Designing a minibinder against Cupin

A strand tyrosine, which grips the binder's tail together with several histidines, distinguishes this site on Cupin, a protein from Streptomycetaceae. All structures and outcomes described here are predictions from models, and none has been checked by experiment.

Target sequence: MHVKTATGDELIRKNGCDIRQLYPWDGVVTPPWNSTLCSIRPTESSTPHGHDTDETFIFVSGRGRARVADEERDVVPGDVIYIPHGTDHIVTNVSADEPLTFVSIYWLQPAQ

Starting binder: SERRRRAFKAVLRYVLRELAKAKGETLTDEELEDAVDAVYDAFAEAMEGVEGISEEEYYNRAEAFAKERLSQYFDPDDVARALDLYGPV

Folding the sequences together gives this model.
Amino acid sequence: MHVKTATGDELIRKNGCDIRQLYPWDGVVTPPWNSTLCSIRPTESSTPHGHDTDETFIFVSGRGRARVADEERDVVPGDVIYIPHGTDHIVTNVSADEPLTFVSIYWLQPAQ
Amino acid sequence: SERRRRAFKAVLRYVLRELAKAKGETLTDEELEDAVDAVYDAFAEAMEGVEGISEEEYYNRAEAFAKERLSQYFDPDDVARALDLYGPV
């Protein structure tokens, strides 16, 4: 059994988020996709940007608001959003006192 | 801090593995850690005396340093892509 514990401290601060890389898992497994655990501090937002990866966010705890291209909505735990490659997006933590936490899973399009 | 050092070394290890794969090469664990330590030590020296910056600014500078330094030895597009793939959000 391989376990990456919550006390593992490879957390970075990037794009307005506290980020822990989950996959690739060094010394364990490199799947054909990548994954991070992301947290946004109370009242903060991710930096607006798009990437050449397709992404999906799975919301775990807290509450927020997501904008993907020109569409916006509230997000709560259990919600899943899909962000096509090259699409600008922003996630905002609307809580004054709790982190907004989500898992990101992202991958590159197969070469043609 | 020790936490920041470990976190940035994890980024460098990921990026250097991706860059080696792009060149069709495999680094031994020793070669990888030596390269990671060399880049980190240079960054730590460049940051000597820097105070009062936010955690986000620290990692922004760390990423910019790695991008510039690794682009001297690897294709800059490959370097930028590898850095972006570590926690893109």

The 89-residue binder touches the target with helices 1, 3 and 4 and a C-terminal tail, which meets that tyrosine, target Tyr106. Every replacement is made in the binder, and each variant is compared with the reference, the best design so far.

What does F8Y do in helix 1?

Prediction: It is expected to be neutral. Neither ring keeps a lasting contact with the target, so the added hydroxyl has no partner there.

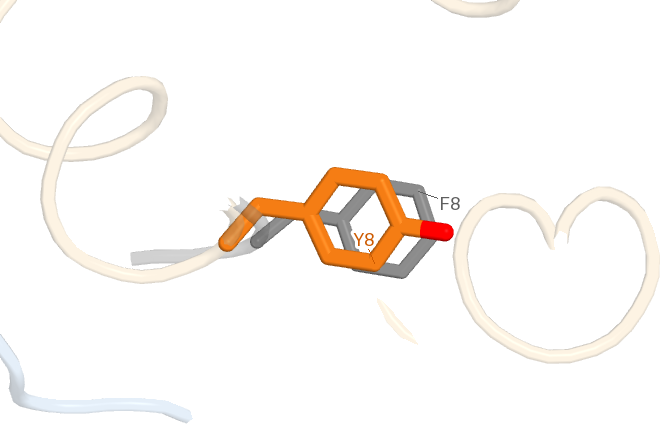
F8Y, with the old side chain gray and the new one orange; target residues, blue in the close-ups, are too distant to appear here. Each close-up shows one of several predicted models, with close polar atoms joined by dashes; the description keeps to bonds found in a majority of the models.

How does A10P in helix 1 fare together with P88Q in the tail?

Prediction: The pair is expected to enhance affinity and becomes the reference. Gln88 lies against target His51 and Tyr106, as proline did, and its amide adds a hydrogen bond to target Thr53. Its backbone now bonds to target Thr36 instead of Asn15 and His51. Pro10 gives up alanine's contact with target Glu10. The new polar bond may help, but neither replacement can be credited alone.

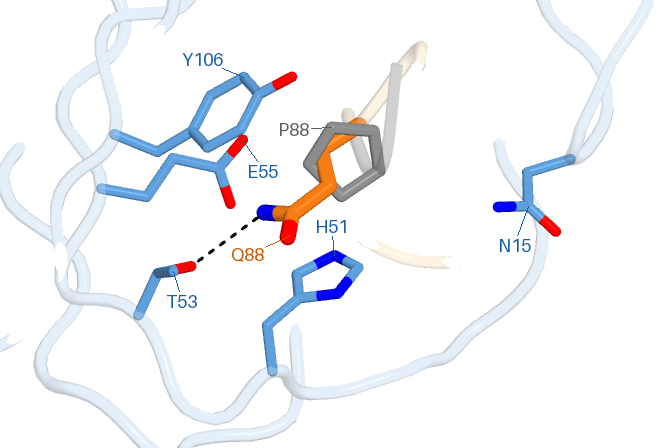
P88Q among target Asn15, His51, Thr53, Glu55 and Tyr106.

What follows from Y59K in helix 3 and D84K in helix 4?

Prediction: This variant is predicted to be severely damaging. Tyr59 rested on target Ile12 and Lys14, whereas Lys59 only grazes Ile12 and Arg13, and binder Glu55 and Glu56 stop packing against that arginine. Lys84 gains a backbone hydrogen bond to target Lys14. Extra positive charge may suit this basic stretch poorly.

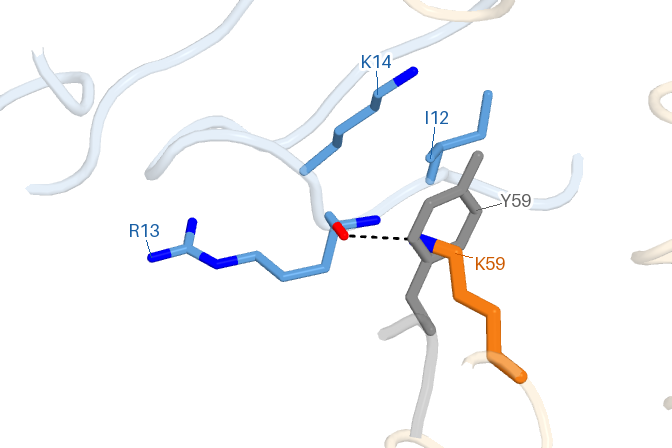
Y59K beside target Ile12, Arg13 and Lys14.

What if F74Y, in a loop, accompanies Q88P?

Prediction: Affinity is expected to be greatly reduced. Pro88 still meets target His51 and Tyr106 but lacks the bonds to Thr36 and Thr53, and binder Val89 leaves target Cys38. Position 74 has no persistent contact in either form, making the tail the likelier cause.

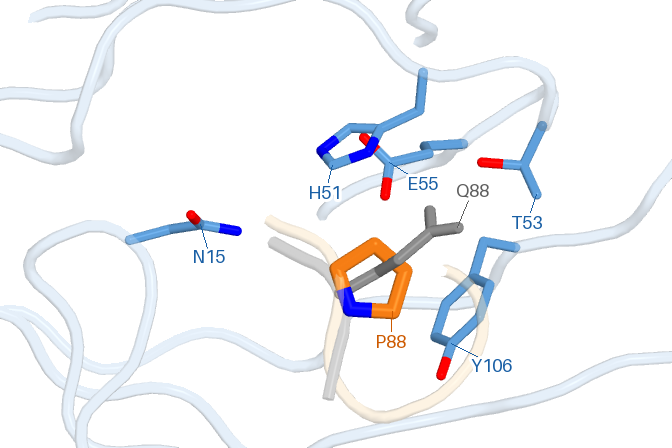
Q88P near target His51, Thr53 and Tyr106.

How do E56F in helix 3 and L85F in helix 4 fare?

Prediction: Together they are predicted to be strongly deleterious. Phe56 stays against target Arg13 but cannot make glutamate's salt bridge to it or its hydrogen bonds to the target backbone at Asn15 and Gly16. Phe85 gains packing with target Asn34, Thr53, Tyr106 and Leu108, while both it and binder Tyr14 lose hydrogen bonds to Asn34. The added bulk apparently fails to repay the lost polar contacts.

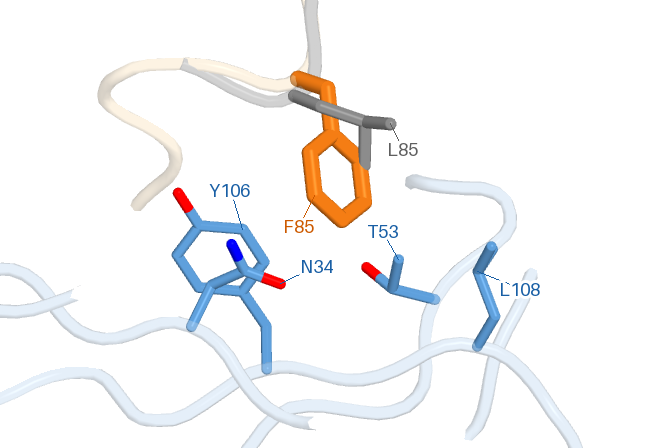
L85F among target Asn34, Thr53, Tyr106 and Leu108.

What about R17V in helix 1 with E56L?

Prediction: The combination is predicted to be harmful. Two salt bridges disappear, from binder Arg17 to target Asp26 and from binder Glu56 to target Arg13. Val17 has no stable partner, and Leu56 merely leans on the arginine. Either loss could matter.

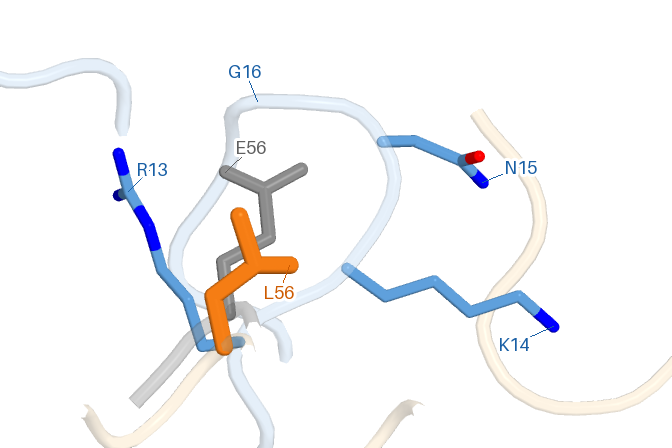
E56L beside target Arg13, Lys14, Asn15 and Gly16.

What does reversing a charge in helix 1 with R3E do?

Prediction: It is predicted to be tolerated, leaving the reference unchanged. Arg3 only brushes target Thr7 and Asp9, and Glu3 brushes Asp9, probably too loosely for charge to count.

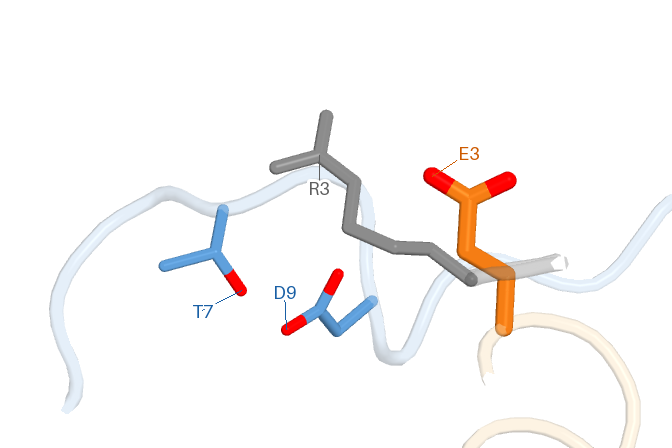
R3E near target Thr7 and Asp9.

What happens with Y59T?

Prediction: The replacement is predicted to be harmless, though no gain, so tyrosine stays. Threonine exchanges the ring's packing against target Ile12 and Lys14 for a hydrogen bond to the backbone of target Arg13, apparently an even trade.

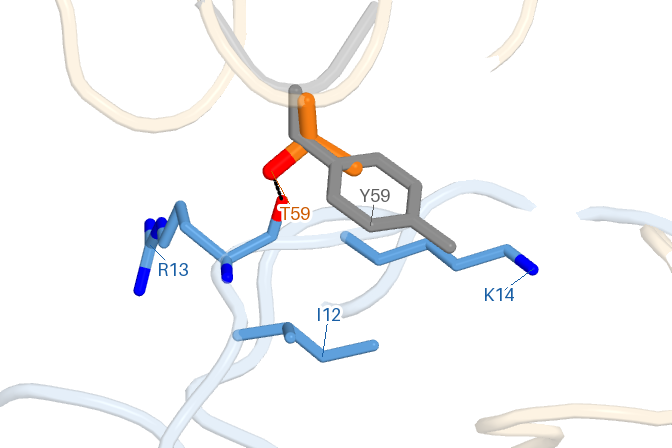
Y59T beside target Ile12, Arg13 and Lys14.

How does the binder respond to E56I with Q88I?

Prediction: A large reduction in affinity is expected. Ile56 loses glutamate's salt bridge and hydrogen bonds. Ile88 touches target His51, Glu55 and Tyr106, but its side chain cannot bond to Thr53. Binder Tyr59 and Glu63 also let go of target Lys14. Both replacements remove polar groups that had partners, and their shares of the cost cannot be separated.

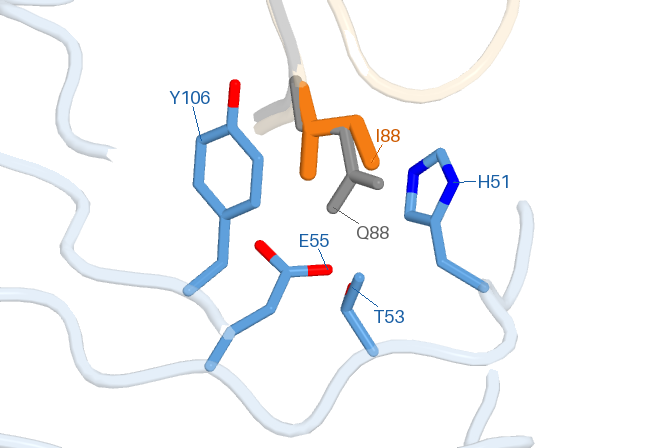
Q88I among target His51, Thr53, Glu55 and Tyr106.

What happens with Y59W?

Prediction: Tryptophan is predicted to be beneficial and joins the reference. It lies against target Ile12 and Arg13, where tyrosine met Ile12 and Lys14, and binder Asp84 gains a backbone hydrogen bond to that lysine. The broader ring may cover this strand better, enough to offset losing binder Glu56's bonds to the target backbone and binder Glu63's salt bridge to target Lys14.

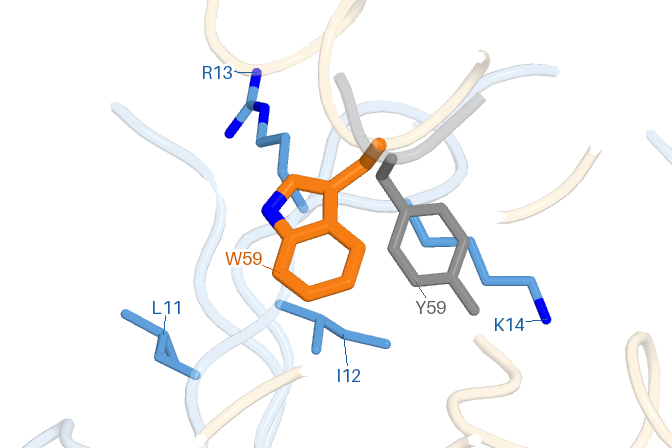
Y59W beside target Leu11, Ile12, Arg13 and Lys14.

What comes of E55Y in helix 3 with V89S at the tail's tip?

Prediction: This pair is predicted to be deleterious. Binder Tyr55 gains packing with target Ile12 and a bond to the backbone of Leu11. It escapes the like charge of target Asp18 but forfeits the salt bridge to Arg41. Ser89 loses valine's contact with target Ile19 and its backbone bond to His51. A small polar side chain may fit this largely nonpolar spot poorly, though the lost salt bridge could also be responsible.

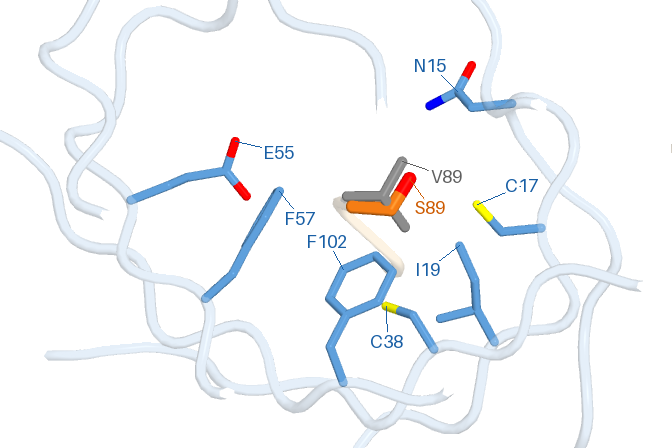
V89S among target residues including Cys17, Ile19, Cys38 and Phe57.

What does G87D do in the tail?

Prediction: It is predicted to be highly damaging. Aspartate contacts target Ile19 and forms a salt bridge with target Lys14, but glycine's backbone bond to target Gln21 disappears. So do the backbone bonds from binder Leu83 and Asp84 to Lys14 and the salt bridge from binder Glu56 to target Arg13. A side chain here seems to disturb how its neighbours sit.

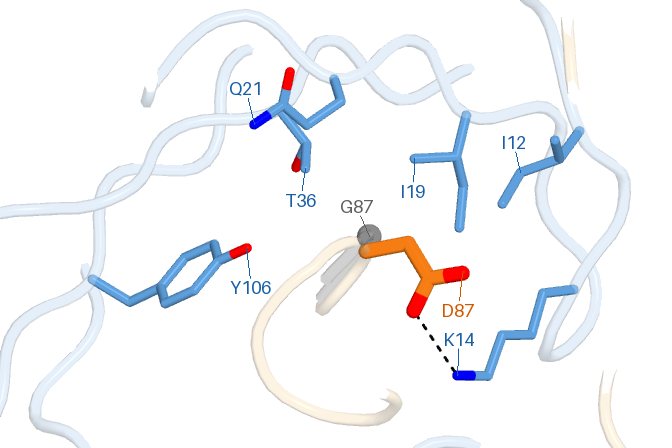
G87D near target Lys14, Ile19, Gln21 and Tyr106.

How does Q88W fare?

Prediction: It is expected to reduce affinity. Tryptophan keeps glutamine's partners and adds target His49 and Glu55, yet backbone bonds are lost between binder Leu85 and target Asn34 and between binder Val89 and target His51. The large ring may displace the rest of the tail.

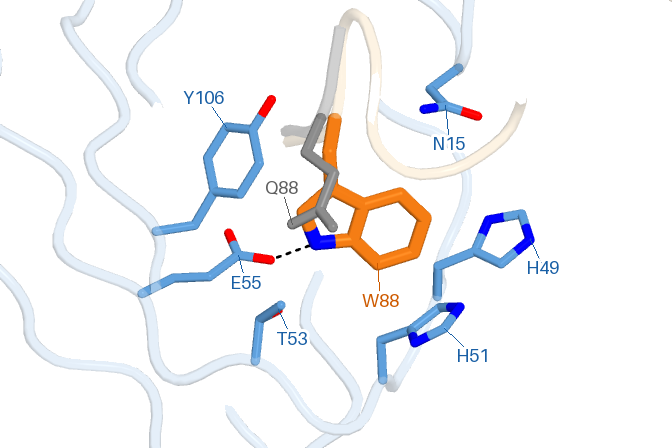
Q88W among target His49, His51, Thr53, Glu55 and Tyr106.

What does P10N do in helix 1?

Prediction: Asparagine is predicted to be advantageous and is carried forward. Proline had no lasting contact and Asn10 only skims target Glu10, so the contacts do not explain the gain. Removing proline restores a backbone NH, which may steady the helix.

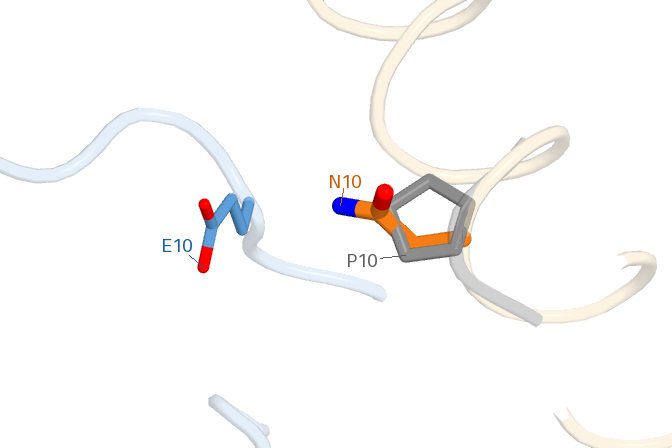
P10N near target Glu10.

What about D75G in a loop?

Prediction: The change is predicted to be neutral and is not kept. Neither aspartate nor glycine engages the target consistently.

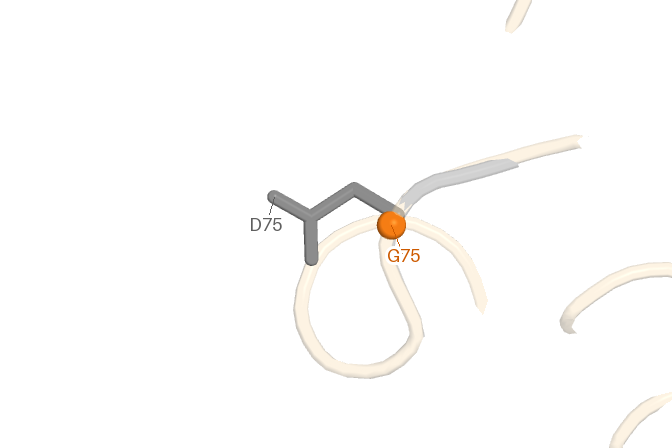
D75G, with no target residue near enough to be drawn.

What does G87D do with Asn10 now in the binder?

Prediction: It is predicted to be harmful, though less severely than before. Asp87 again pairs with target Lys14, at the cost of the same backbone bonds and binder Glu56's salt bridge. The repeated pattern suggests that the tail needs glycine's small size or flexibility.

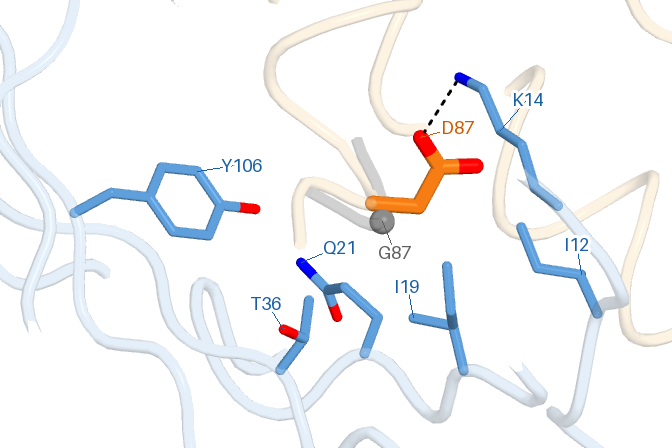
G87D near target Ile12, Lys14, Ile19 and Gln21.

The best design overall carries A10N, Y59W and P88Q relative to the start. Together they are predicted to be strongly beneficial, and the interface is modelled with confidence.

Final binder: SERRRRAFKNVLRYVLRELAKAKGETLTDEELEDAVDAVYDAFAEAMEGVEGISEEEYWNRAEAFAKERLSQYFDPDDVARALDLYGQV

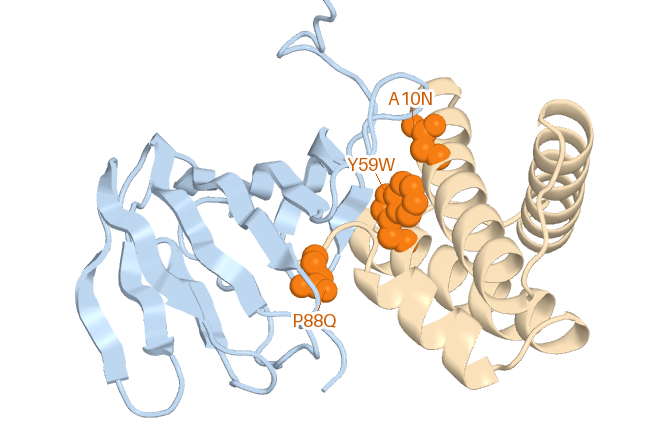
The final complex, with the target pale blue, the binder pale orange and side chains that differ from the start as orange spheres.

The predictions favor a binder whose residues 83 to 89 hold the target through backbone hydrogen bonds. That stretch does best with glycine at 87, a medium-sized polar glutamine at 88 reaching target Thr53, and probably a nonpolar valine at 89 against target Cys17, Ile19 and Cys38. In helix 3 they favor tryptophan at 59 over target Ile12 and Arg13, and in helix 1 asparagine over proline at 10. Binder Glu56, Glu55 and Arg17 appear worth keeping opposite target Arg13, Arg41 and Asp26, respectively, although each was replaced only alongside another residue.

The predictions argue against nonpolar replacements for those charged residues, added lysines near target Arg13 and Lys14, and tail side chains that win new contacts at the expense of existing backbone bonds.